# Nanobody recognition of a helical face of HPr

A protein surface that mixes hydrocarbon with polar groups poses a double problem. A partner must fit closely enough to cover the nonpolar side chains, yet replace the hydrogen bonds to water that it strips from their neighbors. Here the surface belonged to an HPr family phosphocarrier protein from Bacillales, and the partner was a nanobody of 120 residues.

Target sequence: MNKTYTIPFSEGLHARPASQFVQLVQDFDGHVQIDKEGKRINGKSVIHIMTLGAKKGDQLTIALTGEETAEAELFARLDDFFSA

Starting nanobody: QVQLQESGGGLVQAGGSLRLSCAASGSLSSINVMGWYRQAPGKQRELVAAIDNGGYTYYANSVKGRFTISRDNAANTVYLQMNSLKPEDTAVYYCNVLLISRGGDITRYWGQGTQVTVSS

Modelled complex:
Amino acid sequence: MNKTYTIPFSEGLHARPASQFVQLVQDFDGHVQIDKEGKRINGKSVIHIMTLGAKKGDQLTIALTGEETAEAELFARLDDFFSA
Amino acid sequence: QVQLQESGGGLVQAGGSLRLSCAASGSLSSINVMGWYRQAPGKQRELVAAIDNGGYTYYANSVKGRFTISRDNAANTVYLQMNSLKPEDTAVYYCNVLLISRGGDITRYWGQGTQVTVSS
């Protein structure tokens, strides 16, 4: 399952938002992929997130691969995170 | 405060191997990056390899397939296994630790550097 989000944070997906994102997803039992304009990175990696160069207004597609219920629960938390 | 203790540099013939170690003392935040930079004379310092708290890695293209970064989380120690060394790998290698606080603040610590010299 995947969903597309627009980054609402003034600092983009750097520093505090990057740390908070990793904290949301790191315990997910499955794979977390972030795609920005065709660049695909592992969403559990703070290195990869910070190198993405994502800024306010950029769109990210997040793909989760795991148990269906766990995917739905994490997307609900991601919806809240990106609604800022 | 974090203090970094580097070891493992030296002189080696081309095609040889070295293993660098860097032990971090003090408290690391739960989200952190440990890694290695290098600087050759007259060149800018460049990122060689990095590994985050979750074990995810980055390698510069010039070292992929030859260098392997790893870490021991219990010992807060990062290692760089350097195989198939070339004269162009000659540089001072710097350990680096990046900490990200819960508030999002980034703090970097640097080692003093260890010389790696690869003779032809």

All structures and effects described here were computed, not measured. Residues are numbered sequentially along each chain, without an antibody numbering scheme. Each trial made changes to the parent sequence, meaning the best nanobody up to that point.

## The three binding loops

The starting nanobody had no reliably modelled position on the target. Trial 1 introduced Y56W/G103F, in CDR2 and CDR3, and was predicted to be neutral for binding. The larger aromatic surfaces produced no defined complex, and the parent sequence stayed.

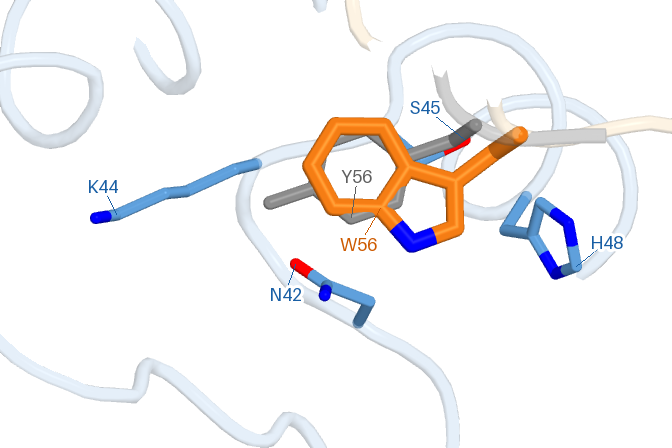
Y56W is shown near target N42, K44, S45 and H48, with the old side chain gray, the new one orange and target residues blue. Each close-up shows one of several predicted models, with close polar atoms joined by dashes; the description keeps to bonds found in a majority of the models.

With I31L/D52S/Y56N/I106P in place, the nanobody of trial 2 was predicted to underperform the parent sequence. The changes spanned all three loops, but neither version docked convincingly, so no contact could explain the decline.

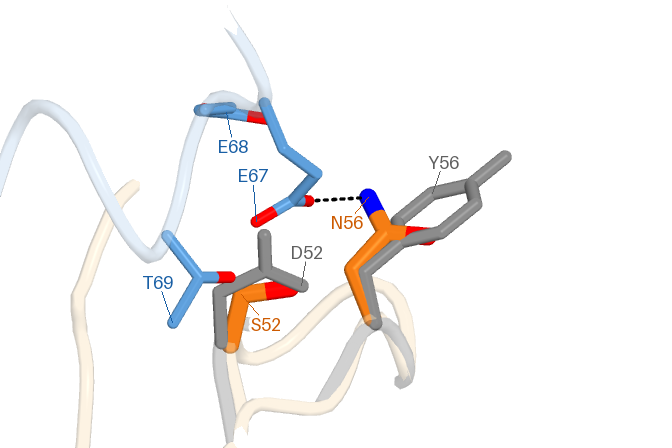
Y56N and D52S are shown with target E67, E68 and T69, the old binder laid onto the new pose.

Trial 3 carried I51L/D52E/Y56W/G104A and also fell behind in predicted binding. It lengthened an acid and enlarged a ring in CDR2 and added a methyl group in CDR3, but the placement remained uncertain.

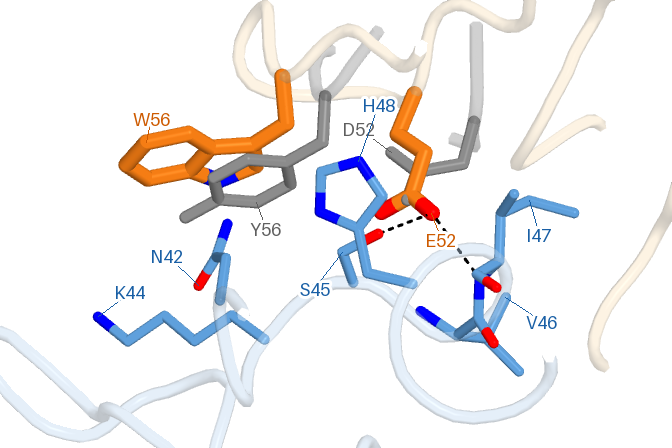
D52E and Y56W are shown with target N42 and K44 through H48.

In trial 4, Y58L/L98M appeared to favor binding in the model and became the parent sequence. A defined complex emerged, in which L58 of CDR2 rested against target I47 and T51, while M98 of CDR3 grazed target M50. Leucine plausibly suited this small nonpolar patch on a helix better than a long phenol, although the two changes were not separated.

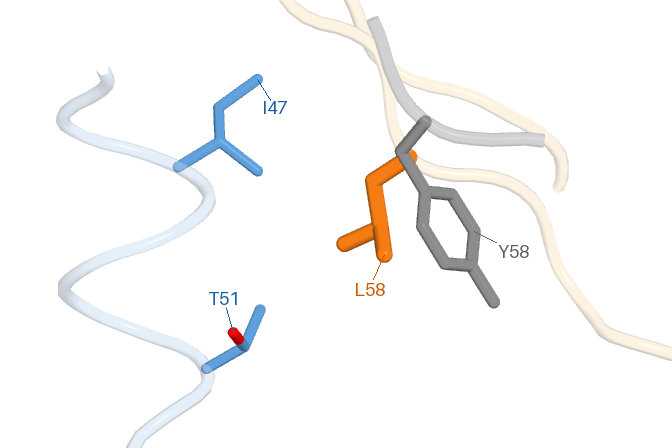
Y58L is shown with target I47 and T51.

## The surface around target V46 and I47

The I31N/M98L variant of trial 5, modelled with the target, was a far weaker binder. In the parent sequence, I31 of CDR1 lay against target S19, V22, Q23 and V46. An amide there, together with the reversal at position 98, left no dependable complex. Lost cover for the two valines was a reasonable but unproven cause.

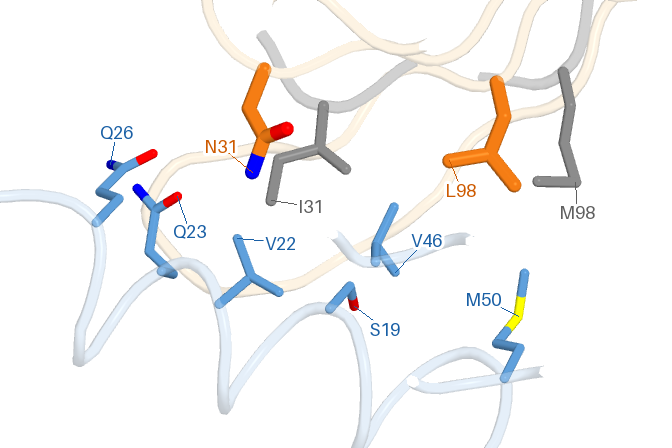
I31N and M98L are shown with target S19, V22, Q23, Q26, V46 and M50.

Trial 6 combined Y56R/L58V/I100L/G104I, which was strongly detrimental to predicted binding and left the docking unresolved. Y56 had hydrogen-bonded to target N42 and lain against S45 and H48. L58 had covered target I47 and T51, I100 had met S19 and V46, and G104 had skimmed A15 and R16. With so much disturbed, no single change could be blamed.

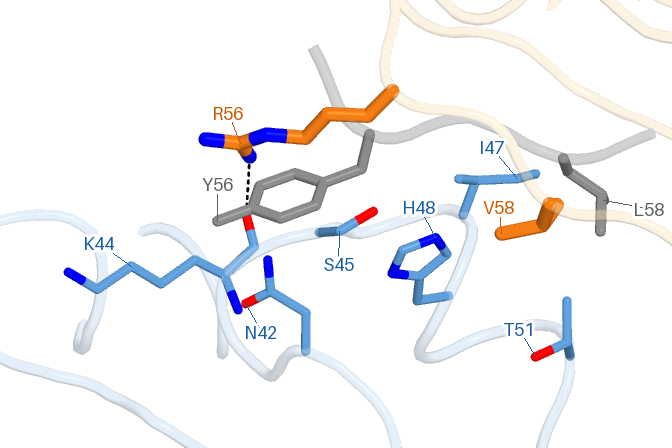
Y56R and L58V are shown with target N42, K44, S45, I47, H48 and T51.

With I31Y alone, trial 7 was predicted to fall far short of the parent sequence. The isoleucine's fit against target V22 and V46 gave way to an uncertain placement, suggesting that the interface as then arranged did not accommodate the larger ring.

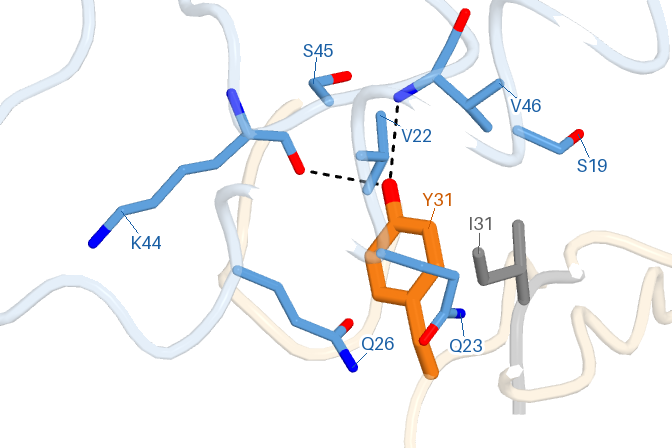
I31Y is shown with target S19, V22, Q23, Q26 and K44 through V46.

Trial 8 carried V33G/G104V and was computed to bind much less well, with no settled orientation. Glycine removed a CDR1 side chain that had rested on target I47, while valine added branching close to target A15 and R16. Either a cavity or crowding could have been responsible.

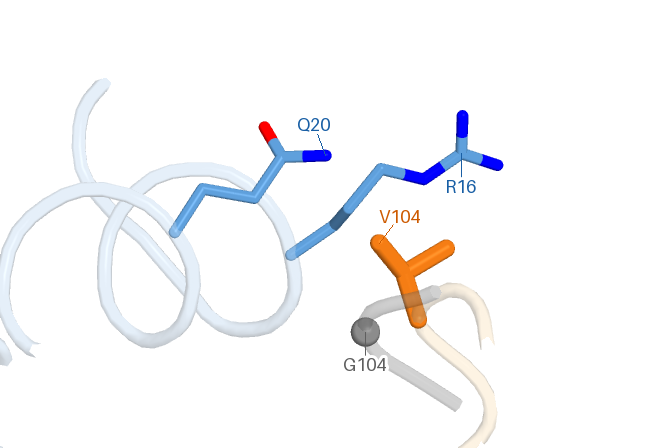
G104V is shown with target R16 and Q20, the variant laid onto the earlier design's pose.

Taken together, Y56N/L58R/I100V/G104R in trial 9 strongly disfavored predicted binding, and the model again failed to place the nanobody. Arginine brought a charge where L58 had covered target I47 and T51, and valine shortened the side chain facing target S19 and V46. Both were plausible liabilities, though neither was isolated.

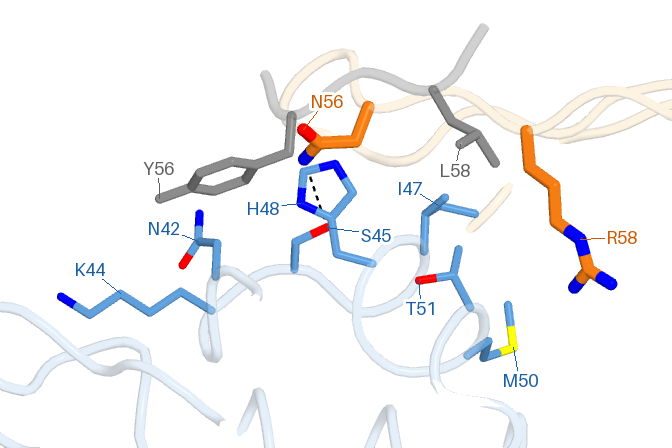
Y56N and L58R are shown with target N42, K44, S45, I47, H48, M50 and T51.

## CDR1 and CDR2 beside target V22 and N42

The I31Y/N53S/Y56N/S101D variant of trial 10 was modelled as a stronger binder and became the parent sequence. Y31 lay against target V22, Q26 and V46 and hydrogen-bonded to the V46 backbone, something an isoleucine side chain cannot do. The smaller N56 kept the bond to target N42 and the contacts with S45 and H48, while S53 made no lasting contact.

In CDR3, the backbones of D101 and I100 gained hydrogen bonds to target Q23, and that of G104 gained one to target S19. I100 also settled against Q23, although binder D52 lost its packing with target I47. Since I31Y alone had fared badly, the tyrosine apparently depended on one or more of its companion changes.

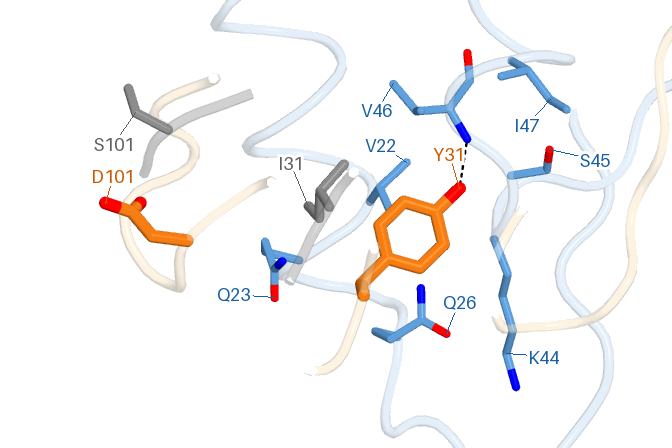
I31Y and S101D are shown with target V22, Q23, Q26 and K44 through I47.

Trial 11 introduced V33A/N56Y, which was detrimental to predicted binding. Alanine scarcely reached target I47, and the restored Y56 lay against target N42, K44 and S45 without the hydrogen bond. The unchanged Y31 also lost its hold on target V22 and V46. This hinted, as trial 7 had, that tyrosines at both 31 and 56 were hard to accommodate, though V33A may have contributed.

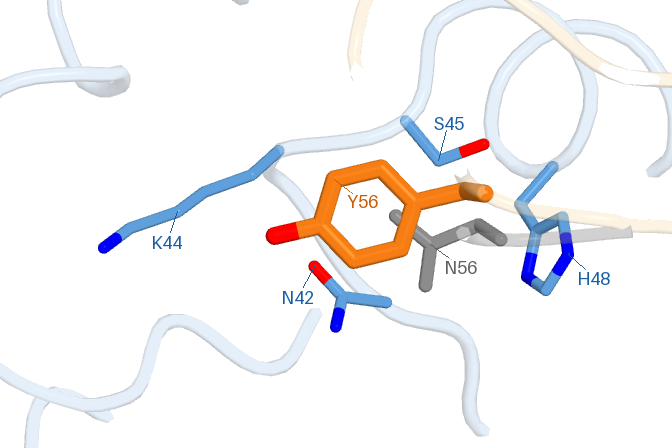
N56Y is shown with target N42, K44, S45 and H48.

With Y31F/A50S in place, trial 12 was predicted to underperform the parent sequence by a wide margin and gave no trustworthy complex. Phenylalanine lacked the hydroxyl needed to bond to the backbone of target V46. Serine added a hydroxyl in CDR2 where A50 had met the nonpolar target I47. Either could have spoiled the match.

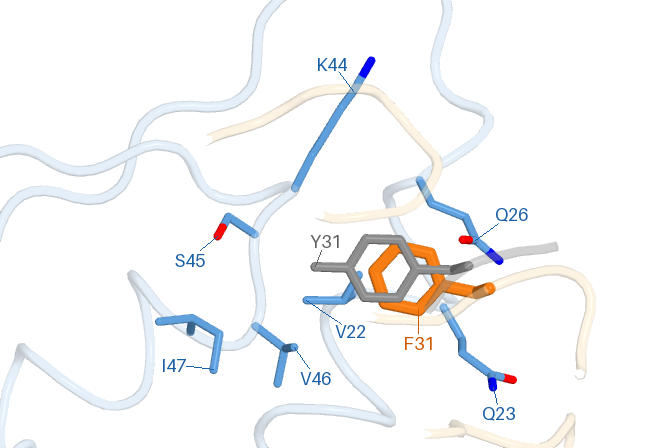
Y31F is shown with target V22, Q23, Q26 and K44 through I47.

## CDR3 and the neighboring loops

Trial 13 carried only R108N, which outperformed the parent sequence in predicted binding and was retained. Neither residue at this CDR3 position made steady contact with the target, so the contacts did not explain the gain. An indirect effect on loop shape or charge was possible.

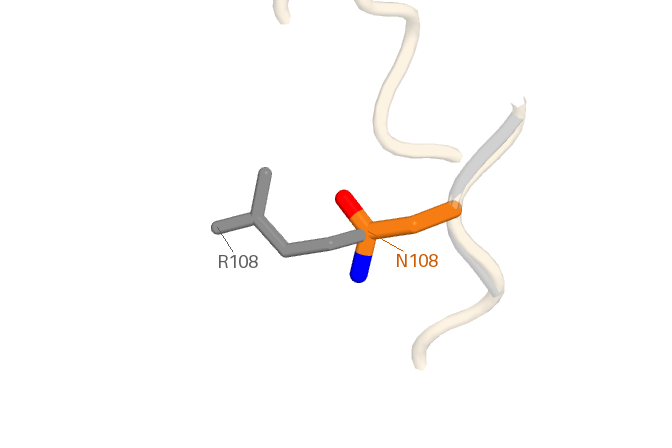
R108N is shown with no target residue close enough to be drawn.

In trial 14, Y31N/N56Y appeared to disfavor binding strongly in the model, which no longer found a clear docking arrangement. Asparagine was probably too short and polar to replace the ring over target V22 and V46. Tyrosine meanwhile displaced the compact amide bonded to target N42.

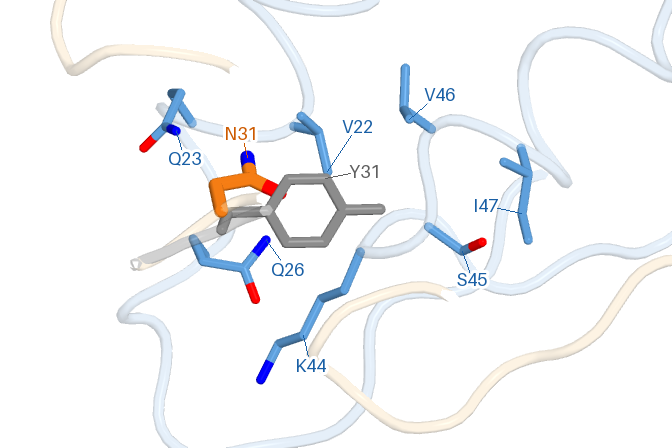
Y31N is shown with target V22, Q23, Q26 and K44 through I47, the variant laid onto the earlier design's pose.

The D52N/D105R variant of trial 15 was a far weaker binder by prediction and had no reliable placement. D52 had hydrogen-bonded to target S45, and D105 had formed a salt bridge with target R16. Neutralizing the first acid could have weakened its bond, while reversing the second charge would be expected to repel R16.

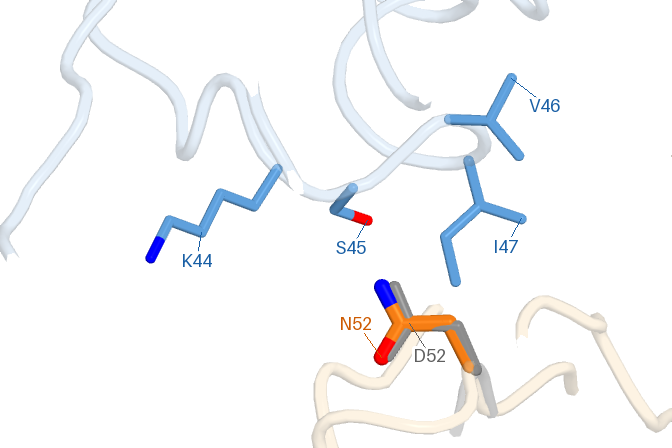
D52N is shown with target K44 through I47, the variant laid onto the earlier design's pose.

Trial 16 combined L99D/D101S, which was beneficial for predicted binding and was carried forward. Position 99 made no steady target contact before or after, and S101 kept the backbone hydrogen bond to target Q23. That bond evidently did not require aspartate, but the reason for the improvement was not apparent from the contacts.

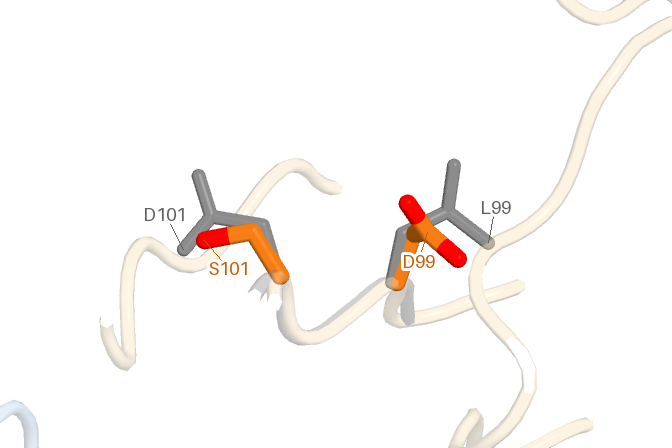
D101S and L99D are shown with no target residue close enough to be drawn.

With S101T/G104S in place, trial 17 was predicted to bind far less well than the parent sequence. The backbone bonds from these positions to target Q23 and S19 both vanished. T101 only brushed target Q23 and Q26, and S104 only Q23. Binder Y31 left target Q26, A50 left target I47, and N56 switched its bond from target N42 to H48. New packing by binder D52 and I106 did not compensate. The added bulk may have reshaped CDR3 and shifted the whole nanobody.

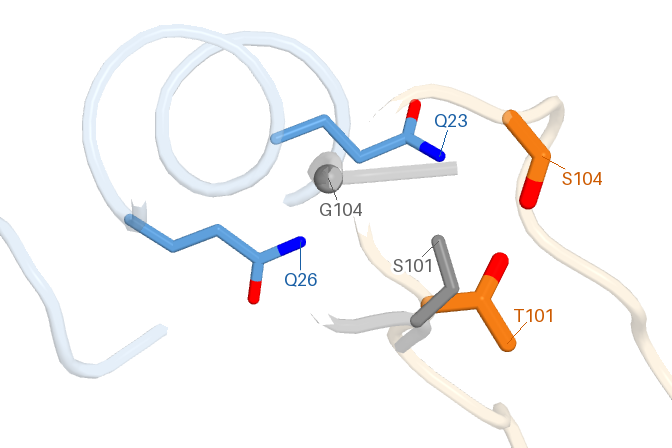
G104S and S101T are shown with target Q23 and Q26, the old binder laid onto the new pose.

Trial 18 made the single change Y31I, which sharply reduced predicted binding. Isoleucine touched target V22 and Q23 but gave up Q26, V46 and the hydrogen bond. Binder I100 lost its hold on target Q23 and A50 its contact with target I47, although M98 now packed against target M50. The exchange that had been harmful in trial 7 was thus harmful in reverse, showing how much position 31 depended on the surrounding sequence.

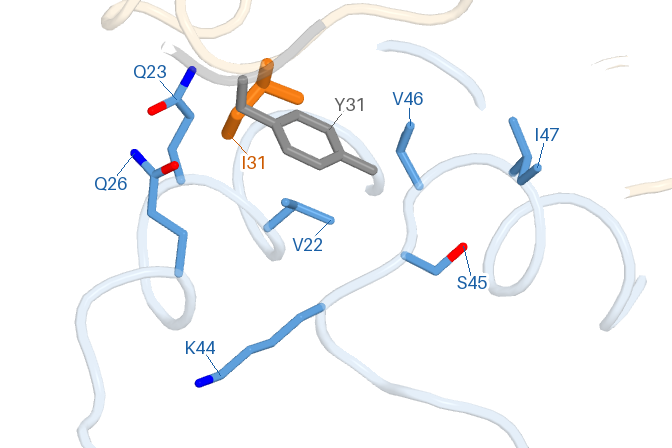
Y31I is shown with target V22, Q23, Q26 and K44 through I47.

## The assembled interface

The best design came from trial 16 and differed from the start by I31Y/N53S/Y56N/Y58L/L98M/L99D/R108N. It had a confidently modelled interface and was predicted to bind far better than the starting nanobody.

Final nanobody: QVQLQESGGGLVQAGGSLRLSCAASGSLSSYNVMGWYRQAPGKQRELVAAIDSGGNTLYANSVKGRFTISRDNAANTVYLQMNSLKPEDTAVYYCNVMDISRGGDITNYWGQGTQVTVSS

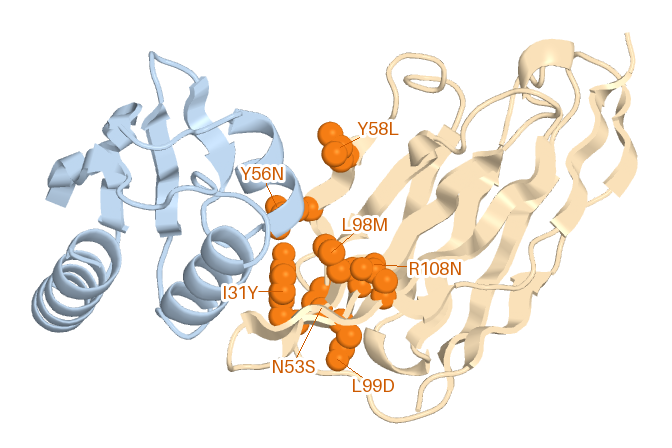
The final complex is shown with the target pale blue, the binder pale orange and side chains that differ from the start as orange spheres.

The predictions favored nonpolar cover for the target's exposed helical side chains, bordered by hydrogen bonds. Binder Y31 had the clearest support, covering target V22, Q26 and V46 and bonding to the V46 backbone, in a setting that included the compact N56. Small or aliphatic side chains did the adjacent packing, with V33 and A50 on target I47 and L58 on target T51. At the polar edge, binder D52 bonded to target S45, N56 to target N42, and the T57 backbone to target H48.

Along the other helix, binder I100 covered target S19 and Q23 while reaching V46, and I106 covered target A15 and S19. The backbones of I100, S101 and G104 bonded to target Q23 and S19. Salt bridges flanked this stretch, from binder R102 to target D27 and from D105 to target R16.

The predictions argued against replacing Y31 once this arrangement had formed, or pairing it with tyrosine at 56. They also disfavored shrinking V33, placing polar groups against target I47, enlarging G104 and setting a positive charge opposite target R16. Apart from the replacement of Y31, these cautions rested on combined changes and were correspondingly less certain.